Interviewer: The target is the ribonuclease VapC from Candidatus Daviesbacteria, possibly just one domain of it, and the binder is a nanobody, numbered sequentially along its chain.

Target sequence: MEIALDTNIFILAYDKKTPKGDIARKLLQKNKESNTRIFISVIVIEEFLVRIYKQELEKDILKYEDFITAGGFITVVEVNRQIARTAAKLRAEYSSLRTPDAIHLATAIVSGAKLFITTDKRIPKNIKGLKVIVLSKTN

Starting nanobody: QVQLVESGGGLVQAGGSLRLSCAASGSIRNPLFMGWYRQAPGKQRELVAAIIIKSVTIYADSVKGRFTLSRDNAKNTVYLQMNSLKPEDTAVYYCNVFKKGDYWGQGTQVTVSS

Computed backbone of the complex, before any changes:
């Protein structure tokens, strides 16, 4: 089973100040099982580490990077020309779609993921061949 | 090859309860997504509740604490128990199962009168 996640899933799983993090952590822990593979864009690492630099925690930067890549079932996908072309096509079809989101979606498509999980309600839900799941905010 | 049969909708007064069921026929094993969407007239379809990746259950904020999603693997059936119903829960409810393909029920009407 192949799925893709956007950055906000990792932010929720990291942020222990909110109950919403429990859902994200369960999602990541269940994906430690051998039958599910997670594909993420390398941009997920960039977007996540912004928080770490802002909190002045960069002494442990590799530890926080390891949080994203832990378990060996997460594949970090570089942005290559095929992903860039796919992202451009998505942005042409969905004019409100910004480049980082388009790269996350293009990475999912090119990697063969069937499920894309996000917290952003603005992500298009009618992308052919990719089921987009929007996690709602919960108390 | 997959057929989804929904039941349990109807008319109910505010504060009441309904239980929706969705029985999947055919060979759906370990779906990536199994759950319920709803669509009110003039509004976009929205996710209500789902089980994802076999075991993670998610709910829309508007229904959390009132609705409970459960699954009977032996009957290949998912249930949505809807308690403390409100007029704003009025919608057509669609069962949805995803594994390699996206499968939808025909929808069941839920009407909550005030």
């Amino acid at each position: 089973m192949e799925i893709a996640l956007d950055t906000n899933i990792f932010i929720l799983a990291y942020d222990k100040k909110t109950p919403k993090g429990d859902i994200a952590r369960k999602l990541l822990q269940k994906n430690k099982e051998s039958n599910t593979r997670i594909f993420i864009s390398v941009i997920v690492i960039e977007e996540f580490l912004v928080r770490i630099y802002k909190q002045e925690l960069e002494k442990d930067i590799l530890k926080y990077e390891d949080f994203i890549t832990a378990g060996g079932f997460i594949t970090v996908v570089e942005v290559n020309r095929q992903i860039a072309r796919t992202a451009a096509k998505l942005r042409a079809e969905y004019s409100s779609l910004r480049t980082p989101d388009a790269i996350h979606l293009a990475t999912a498509i090119v990697s063969g993921a069937k499920l894309f999980i996000t917290t952003d309600k603005r992500i298009p839900k009618n992308i052919k061949g990719l089921k987009v799941i929007v996690l709602s905010k919960t108390n | 090859q997959v057929q989804l049969v929904e039941s349990g909708g109807g008319l109910v007064q505010a504060g009441g309860s309904l239980r929706l069921s969705c029985a999947a026929s055919g060979s759906i094993r370990n779906p990536l997504f199994m759950g319920w969407y709803r669509q009110a007239p003039g509004k976009q379809r929205e996710l209500v509740a789902a089980i994802i990746i076999k075991s993670v259950t998610i709910y829309a904020d508007s229904v959390k604490g009132r609705f409970t999603l459960s699954r009977d693997n032996a009957k290949n059936t998912v249930y949505l128990q809807m308690n403390s119903l409100k007029p704003e829960d009025t919608a057509v409810y669609y069962c949805n199962v995803f594994k390699k393909g996206d499968y939808w029920g025909q929808g069941t009407q839920v009407t909550v009168s005030s």

What is the site like?

Designer: The target offers hydrophobic side chains on its strands (M1, I3, L115, I133) and a helix (L27), with lysines K114 and K131 alongside. All structures and outcomes here are a model's predictions, not measurements.

Interviewer: Each round edits the incumbent, our best design so far. Does F33P, in CDR1, enhance predicted affinity?

Designer: No, it diminishes it. The binder's F33 packs against target K131 and I133, and with proline the model cannot place the binder reliably. Proline probably lacks the reach and constrains the backbone.

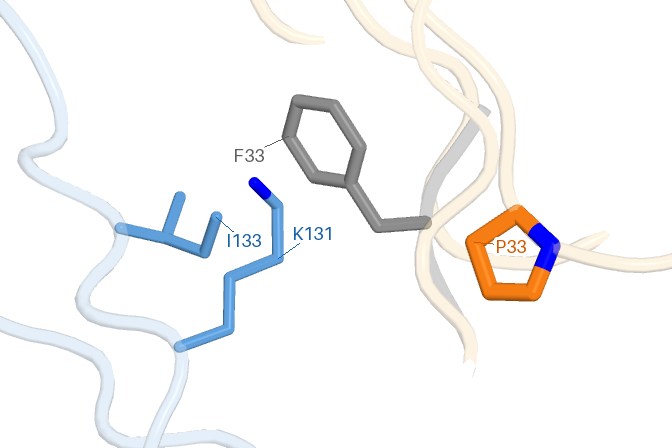
F33P overlaid on the earlier pose near K131 and I133, with the old side chain gray, the new orange and target residues blue. Only one of the repeated predictions is pictured each time, with dashes for its possible hydrogen bonds; some don't hold up in repeat predictions, and the text doesn't count them.

Interviewer: True or false: with K54W and V56M in CDR2, predicted binding falls below the incumbent's.

Designer: True. K54 rests on target M1, and V56 on K26 and L27. The variant has no dependable pose. Added bulk may crowd the site, but either substitution could be responsible.

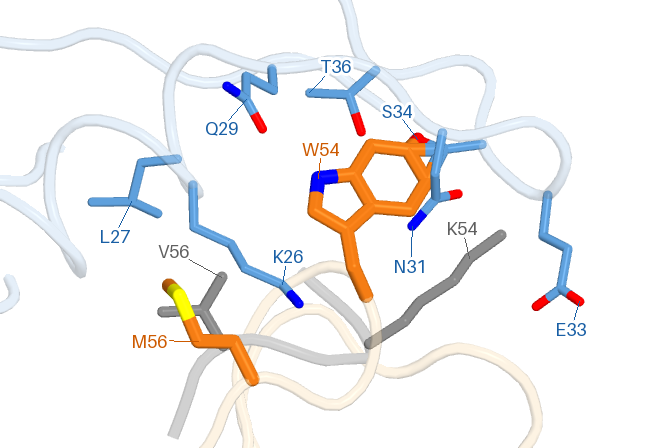
K54W and V56M near target K26, L27, N31 and E33.

Interviewer: Is I53R, also in CDR2, expected to keep, gain or lose binding?

Designer: Likely to lose it. I53 sits against target I3, L27 and T36, a largely nonpolar patch where a charge is probably costly to bury. No convincing complex emerges.

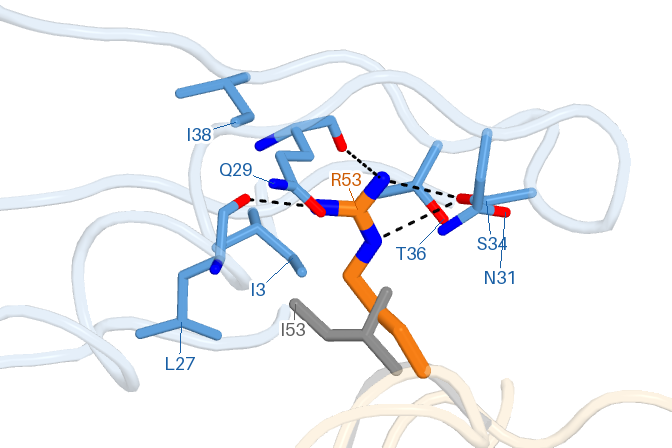
I53R near target I3, L27 and T36.

Interviewer: True or false: F33L changes predicted binding very little.

Designer: False; it improves greatly, and L33 is carried forward. Leucine keeps the packing on target K131 and I133, while binder L32 reaches I3 and framework Y37 gains a hydrogen bond to K131. A smaller hydrophobe may let its neighbors settle closer.

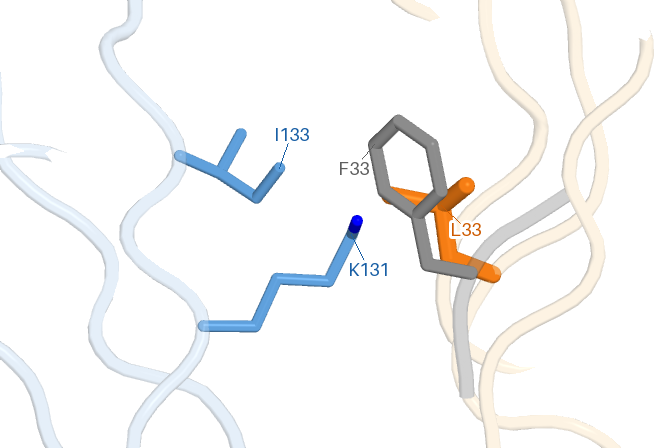
F33L beside target K131 and I133.

Interviewer: What is the impact of L32A, in CDR1?

Designer: Predicted binding is essentially unaffected, so the incumbent stays. Alanine still touches target M1 and L115 but loses I3. Binder I53 picks up M1 and I3, perhaps compensating.

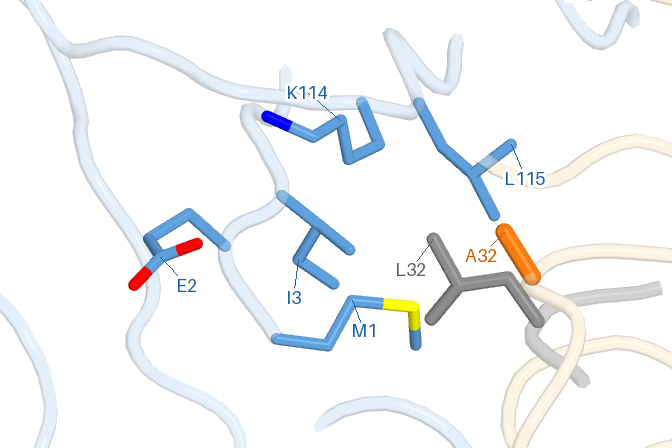
L32A near target M1, I3 and L115.

Interviewer: Do I52F and S55V, in CDR2, enhance predicted affinity?

Designer: No, it drops sharply. I52 only grazes target L27, L115, I117 and I133, and S55 grazes K30. The variant's placement is uncertain. The apparent room may be too tight for a ring, though valine could also be at fault.

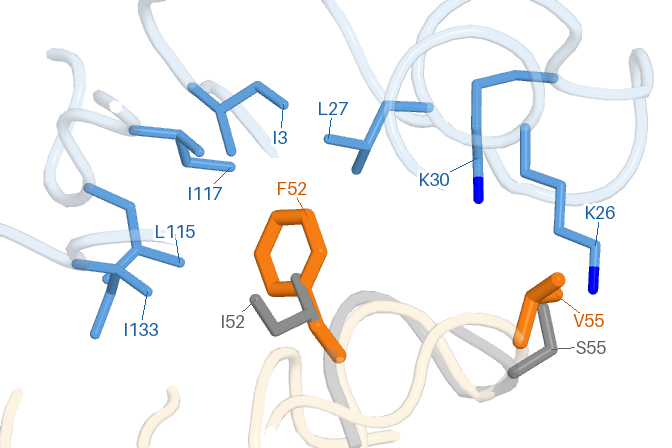
I52F and S55V near target L27, K30, L115 and I133.

Interviewer: True or false: with I58M in CDR2 and K99Q in CDR3, predicted binding weakens.

Designer: True, severely. Methionine keeps target L135 and adds I133, while position 99 trades a faint contact with K114 for one with M1. Binder Y37 loses its hydrogen bond to K131, which may contribute, but the contacts hardly explain so large a fall.

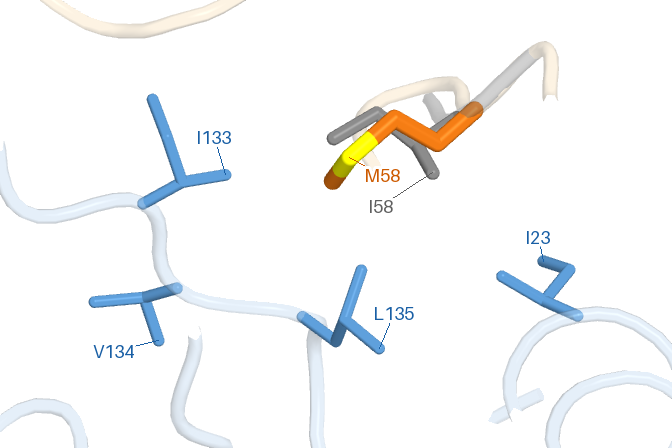
I58M near target I133 and L135.

Interviewer: Should F98Y, in CDR3, keep, gain or lose binding?

Designer: Likely to keep it, leaving the incumbent in place. Tyrosine still packs on target K114 and K131 and hydrogen-bonds to the K114 backbone. Losing L115, along with binder L32's contact with I3, may offset that.

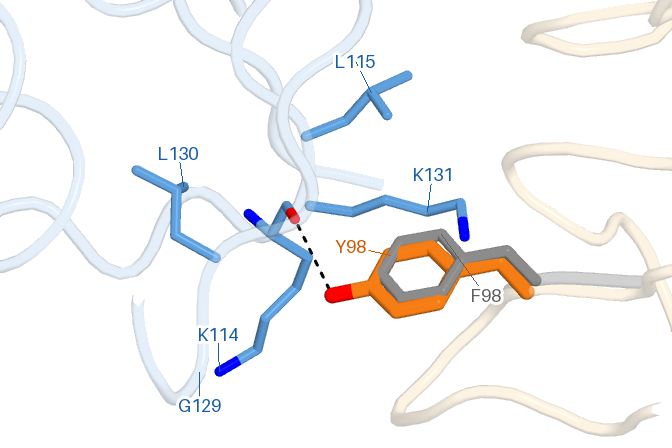
F98Y near target K114, L115 and K131.

Interviewer: True or false: L32I with D102P, in CDR3, barely changes predicted binding.

Designer: False; it deteriorates badly. L32 packs on target M1, I3 and L115, and D102 forms a salt bridge with K131. The model finds no trustworthy arrangement afterward. Proline cannot make that bridge, a plausible cause, but neither substitution is isolated.

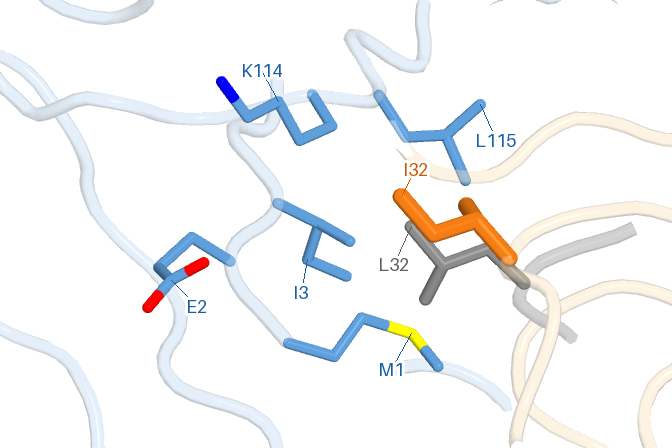
L32I near target M1, I3 and L115.

Interviewer: What does F98D do?

Designer: Predicted binding holds level, and the incumbent stays. Aspartate replaces the ring's packing with salt bridges to target K114 and K131, while binder L33 and Y37 lose their packing and hydrogen bond, respectively, with K131. Charge pairing seems to make up for the losses.

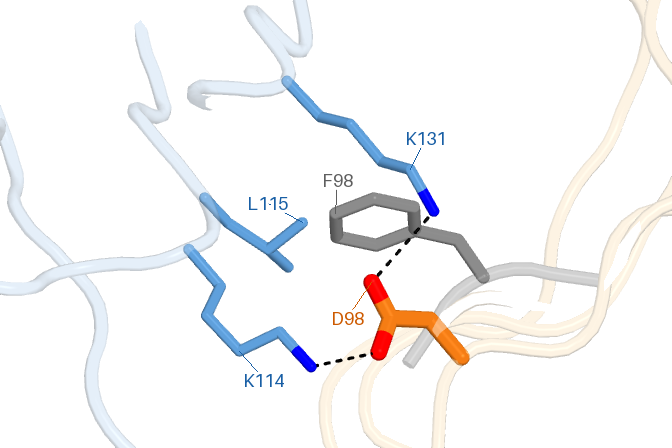
F98D near target K114 and K131.

Interviewer: Does N30R, in CDR1, enhance predicted affinity?

Designer: No, it is comparable, so N30 stays. Asparagine just brushes target M1, and arginine brushes M1 and N35. This peripheral position probably leaves the long side chain mostly in solvent.

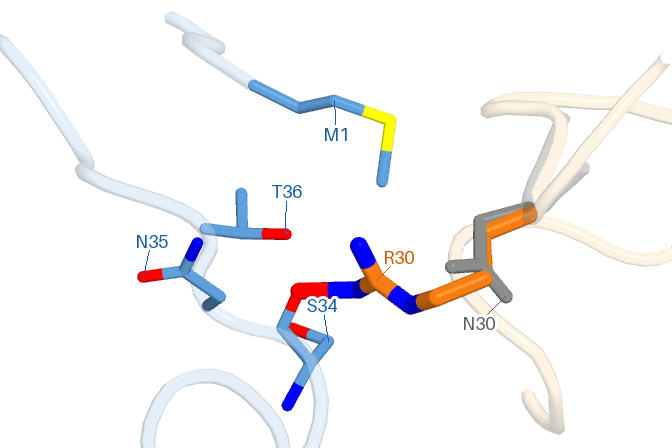
N30R near target M1 and N35.

Interviewer: True or false: F98W lowers predicted binding.

Designer: True. Tryptophan hydrogen-bonds to the target's K114 backbone, but its packing shifts from K114 and L115 toward G129 and L130. Binder L32 loses I3 and L115, and L33 loses K131. The larger ring may displace CDR1.

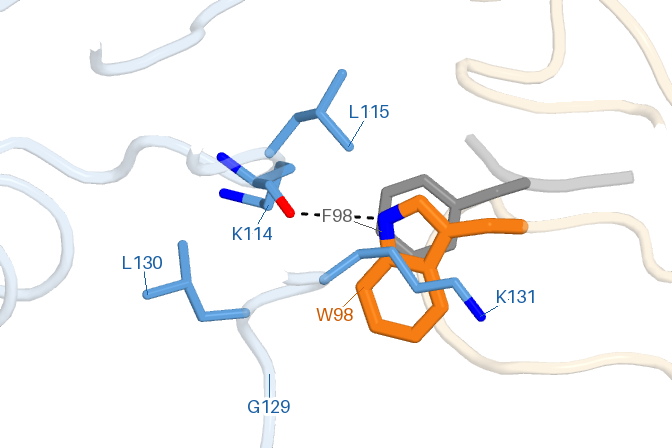
F98W near target K114, G129, L130 and K131.

Interviewer: Is N30D expected to keep, gain or lose binding?

Designer: Likely to gain, and it becomes the incumbent. Aspartate still only skims target M1, and binder L32 loses I3, so contacts don't explain it. Attraction to the target's nearby positive charges is possible, although arginine here carries no apparent penalty.

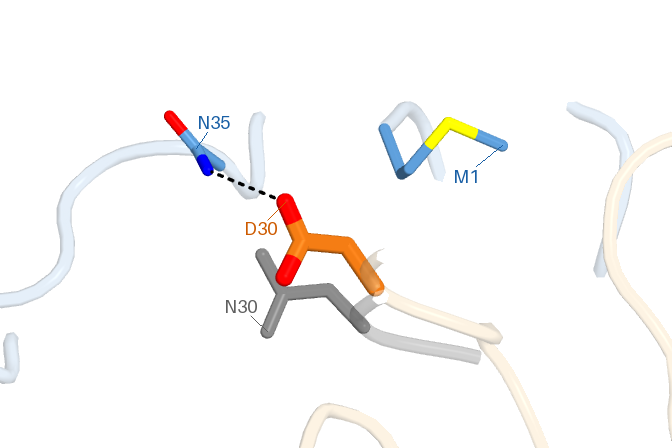
N30D near target M1 and N35.

Interviewer: True or false: on this incumbent, F98Y changes predicted binding very little.

Designer: False; it improves, and Y98 is retained. Tyrosine again gives up target L115 and bonds to the K114 backbone. Now binder L32 also reaches K114, I53 reaches M1, and K54 hydrogen-bonds to the E33 backbone. The substitution's value apparently depends on its background, which now includes D30.

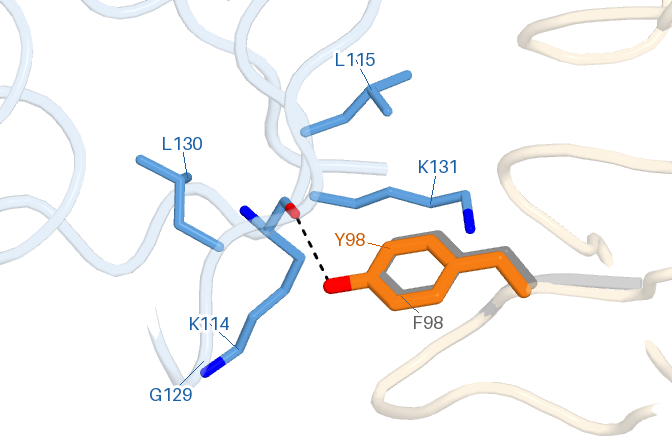
F98Y with target K114, L115 and K131.

Interviewer: What is the impact of S55D?

Designer: Predicted binding decreases steeply. S55 now hydrogen-bonds to target N31. With aspartate, that gives way to a backbone hydrogen bond with K26, and binder K54 loses its bond to E33. Repulsion from E33 may be shifting the loop.

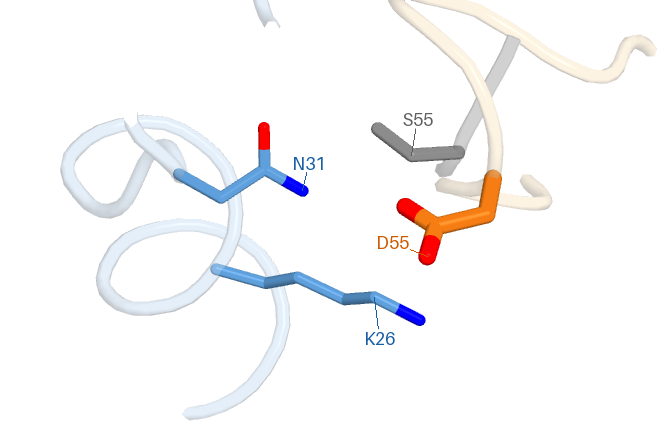
S55D near target K26 and N31.

Interviewer: Do L32A and S55T together enhance predicted affinity?

Designer: Yes, and both join the incumbent. Threonine keeps the bond to target N31 and adds packing on E33, while alanine keeps M1 and swaps K114 for L115. The gain comes despite binder K54 losing M1 and Y98 losing its hydrogen bond. L32A alone is neutral on an earlier background, which hints at threonine without isolating it.

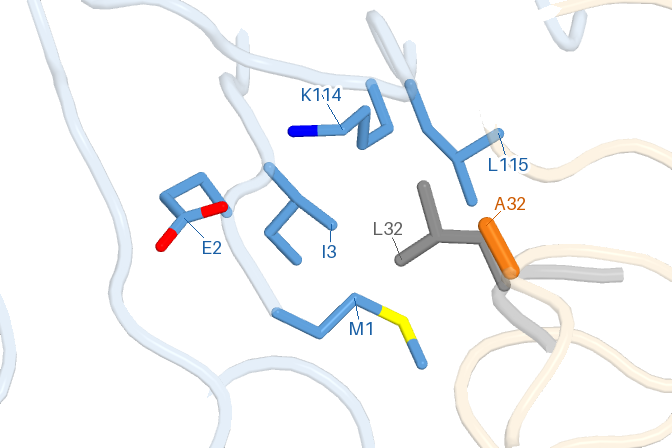
L32A near target M1, K114 and L115.

Interviewer: True or false: with I53P and K54G, predicted binding falls below the incumbent's.

Designer: True, far below. I53 packs on target M1 and its backbone hydrogen-bonds to N31 and S34, while K54 engages E33 and S34. Their replacements make only glancing contact. Proline lacks a backbone NH and glycine adds flexibility, so either could unsettle the loop.

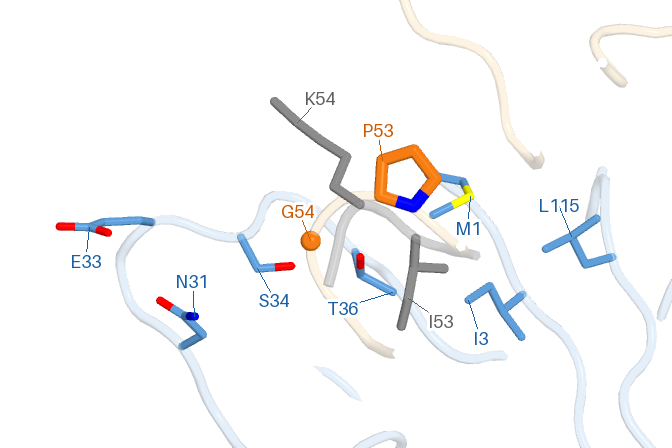
I53P and K54G near target M1, N31, E33 and S34.

Interviewer: Which design comes out best overall?

Designer: The one carrying N30D, L32A, F33L, S55T and F98Y. It is predicted to bind far better than the start, with a confidently modelled interface.

Its sequence: QVQLVESGGGLVQAGGSLRLSCAASGSIRDPALMGWYRQAPGKQRELVAAIIIKTVTIYADSVKGRFTLSRDNAKNTVYLQMNSLKPEDTAVYYCNVYKKGDYWGQGTQVTVSS

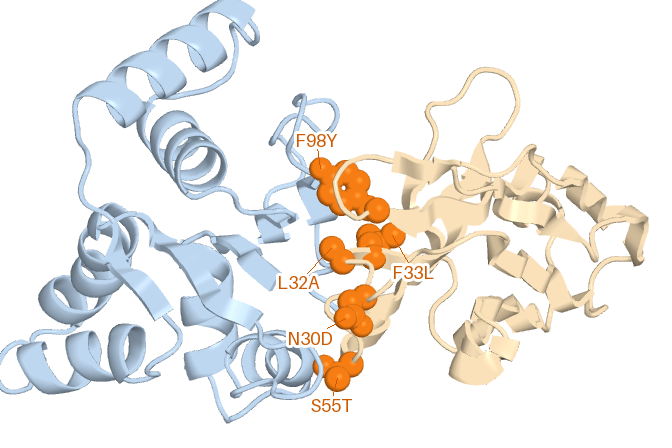
The final complex, target pale blue and binder pale orange, with side chains that differ from the start as orange spheres.

Interviewer: What does this target want from a binder?

Designer: The predictions favor modest hydrophobic side chains: binder L33 on target I133, I52 on L115, I53 and A32 on M1, V56 on the helix around L27, and I58 on L135. Target K131 is a polar anchor, held by binder Y37, N96 and D102, with Y98 packed against it and K114.

Along the target's N31 to S34 loop, they favor backbone hydrogen bonding from binder I53, an intact K54, and a small hydroxyl side chain at 55. At the edges, aspartate suits position 30, and framework D61 hydrogen-bonds to target S136 and T138.

They disfavor proline at binder position 33, arginine at 53, aspartate at 55 and tryptophan at 98. Extra bulk or proline in CDR2 also looks risky, though that evidence comes from paired substitutions.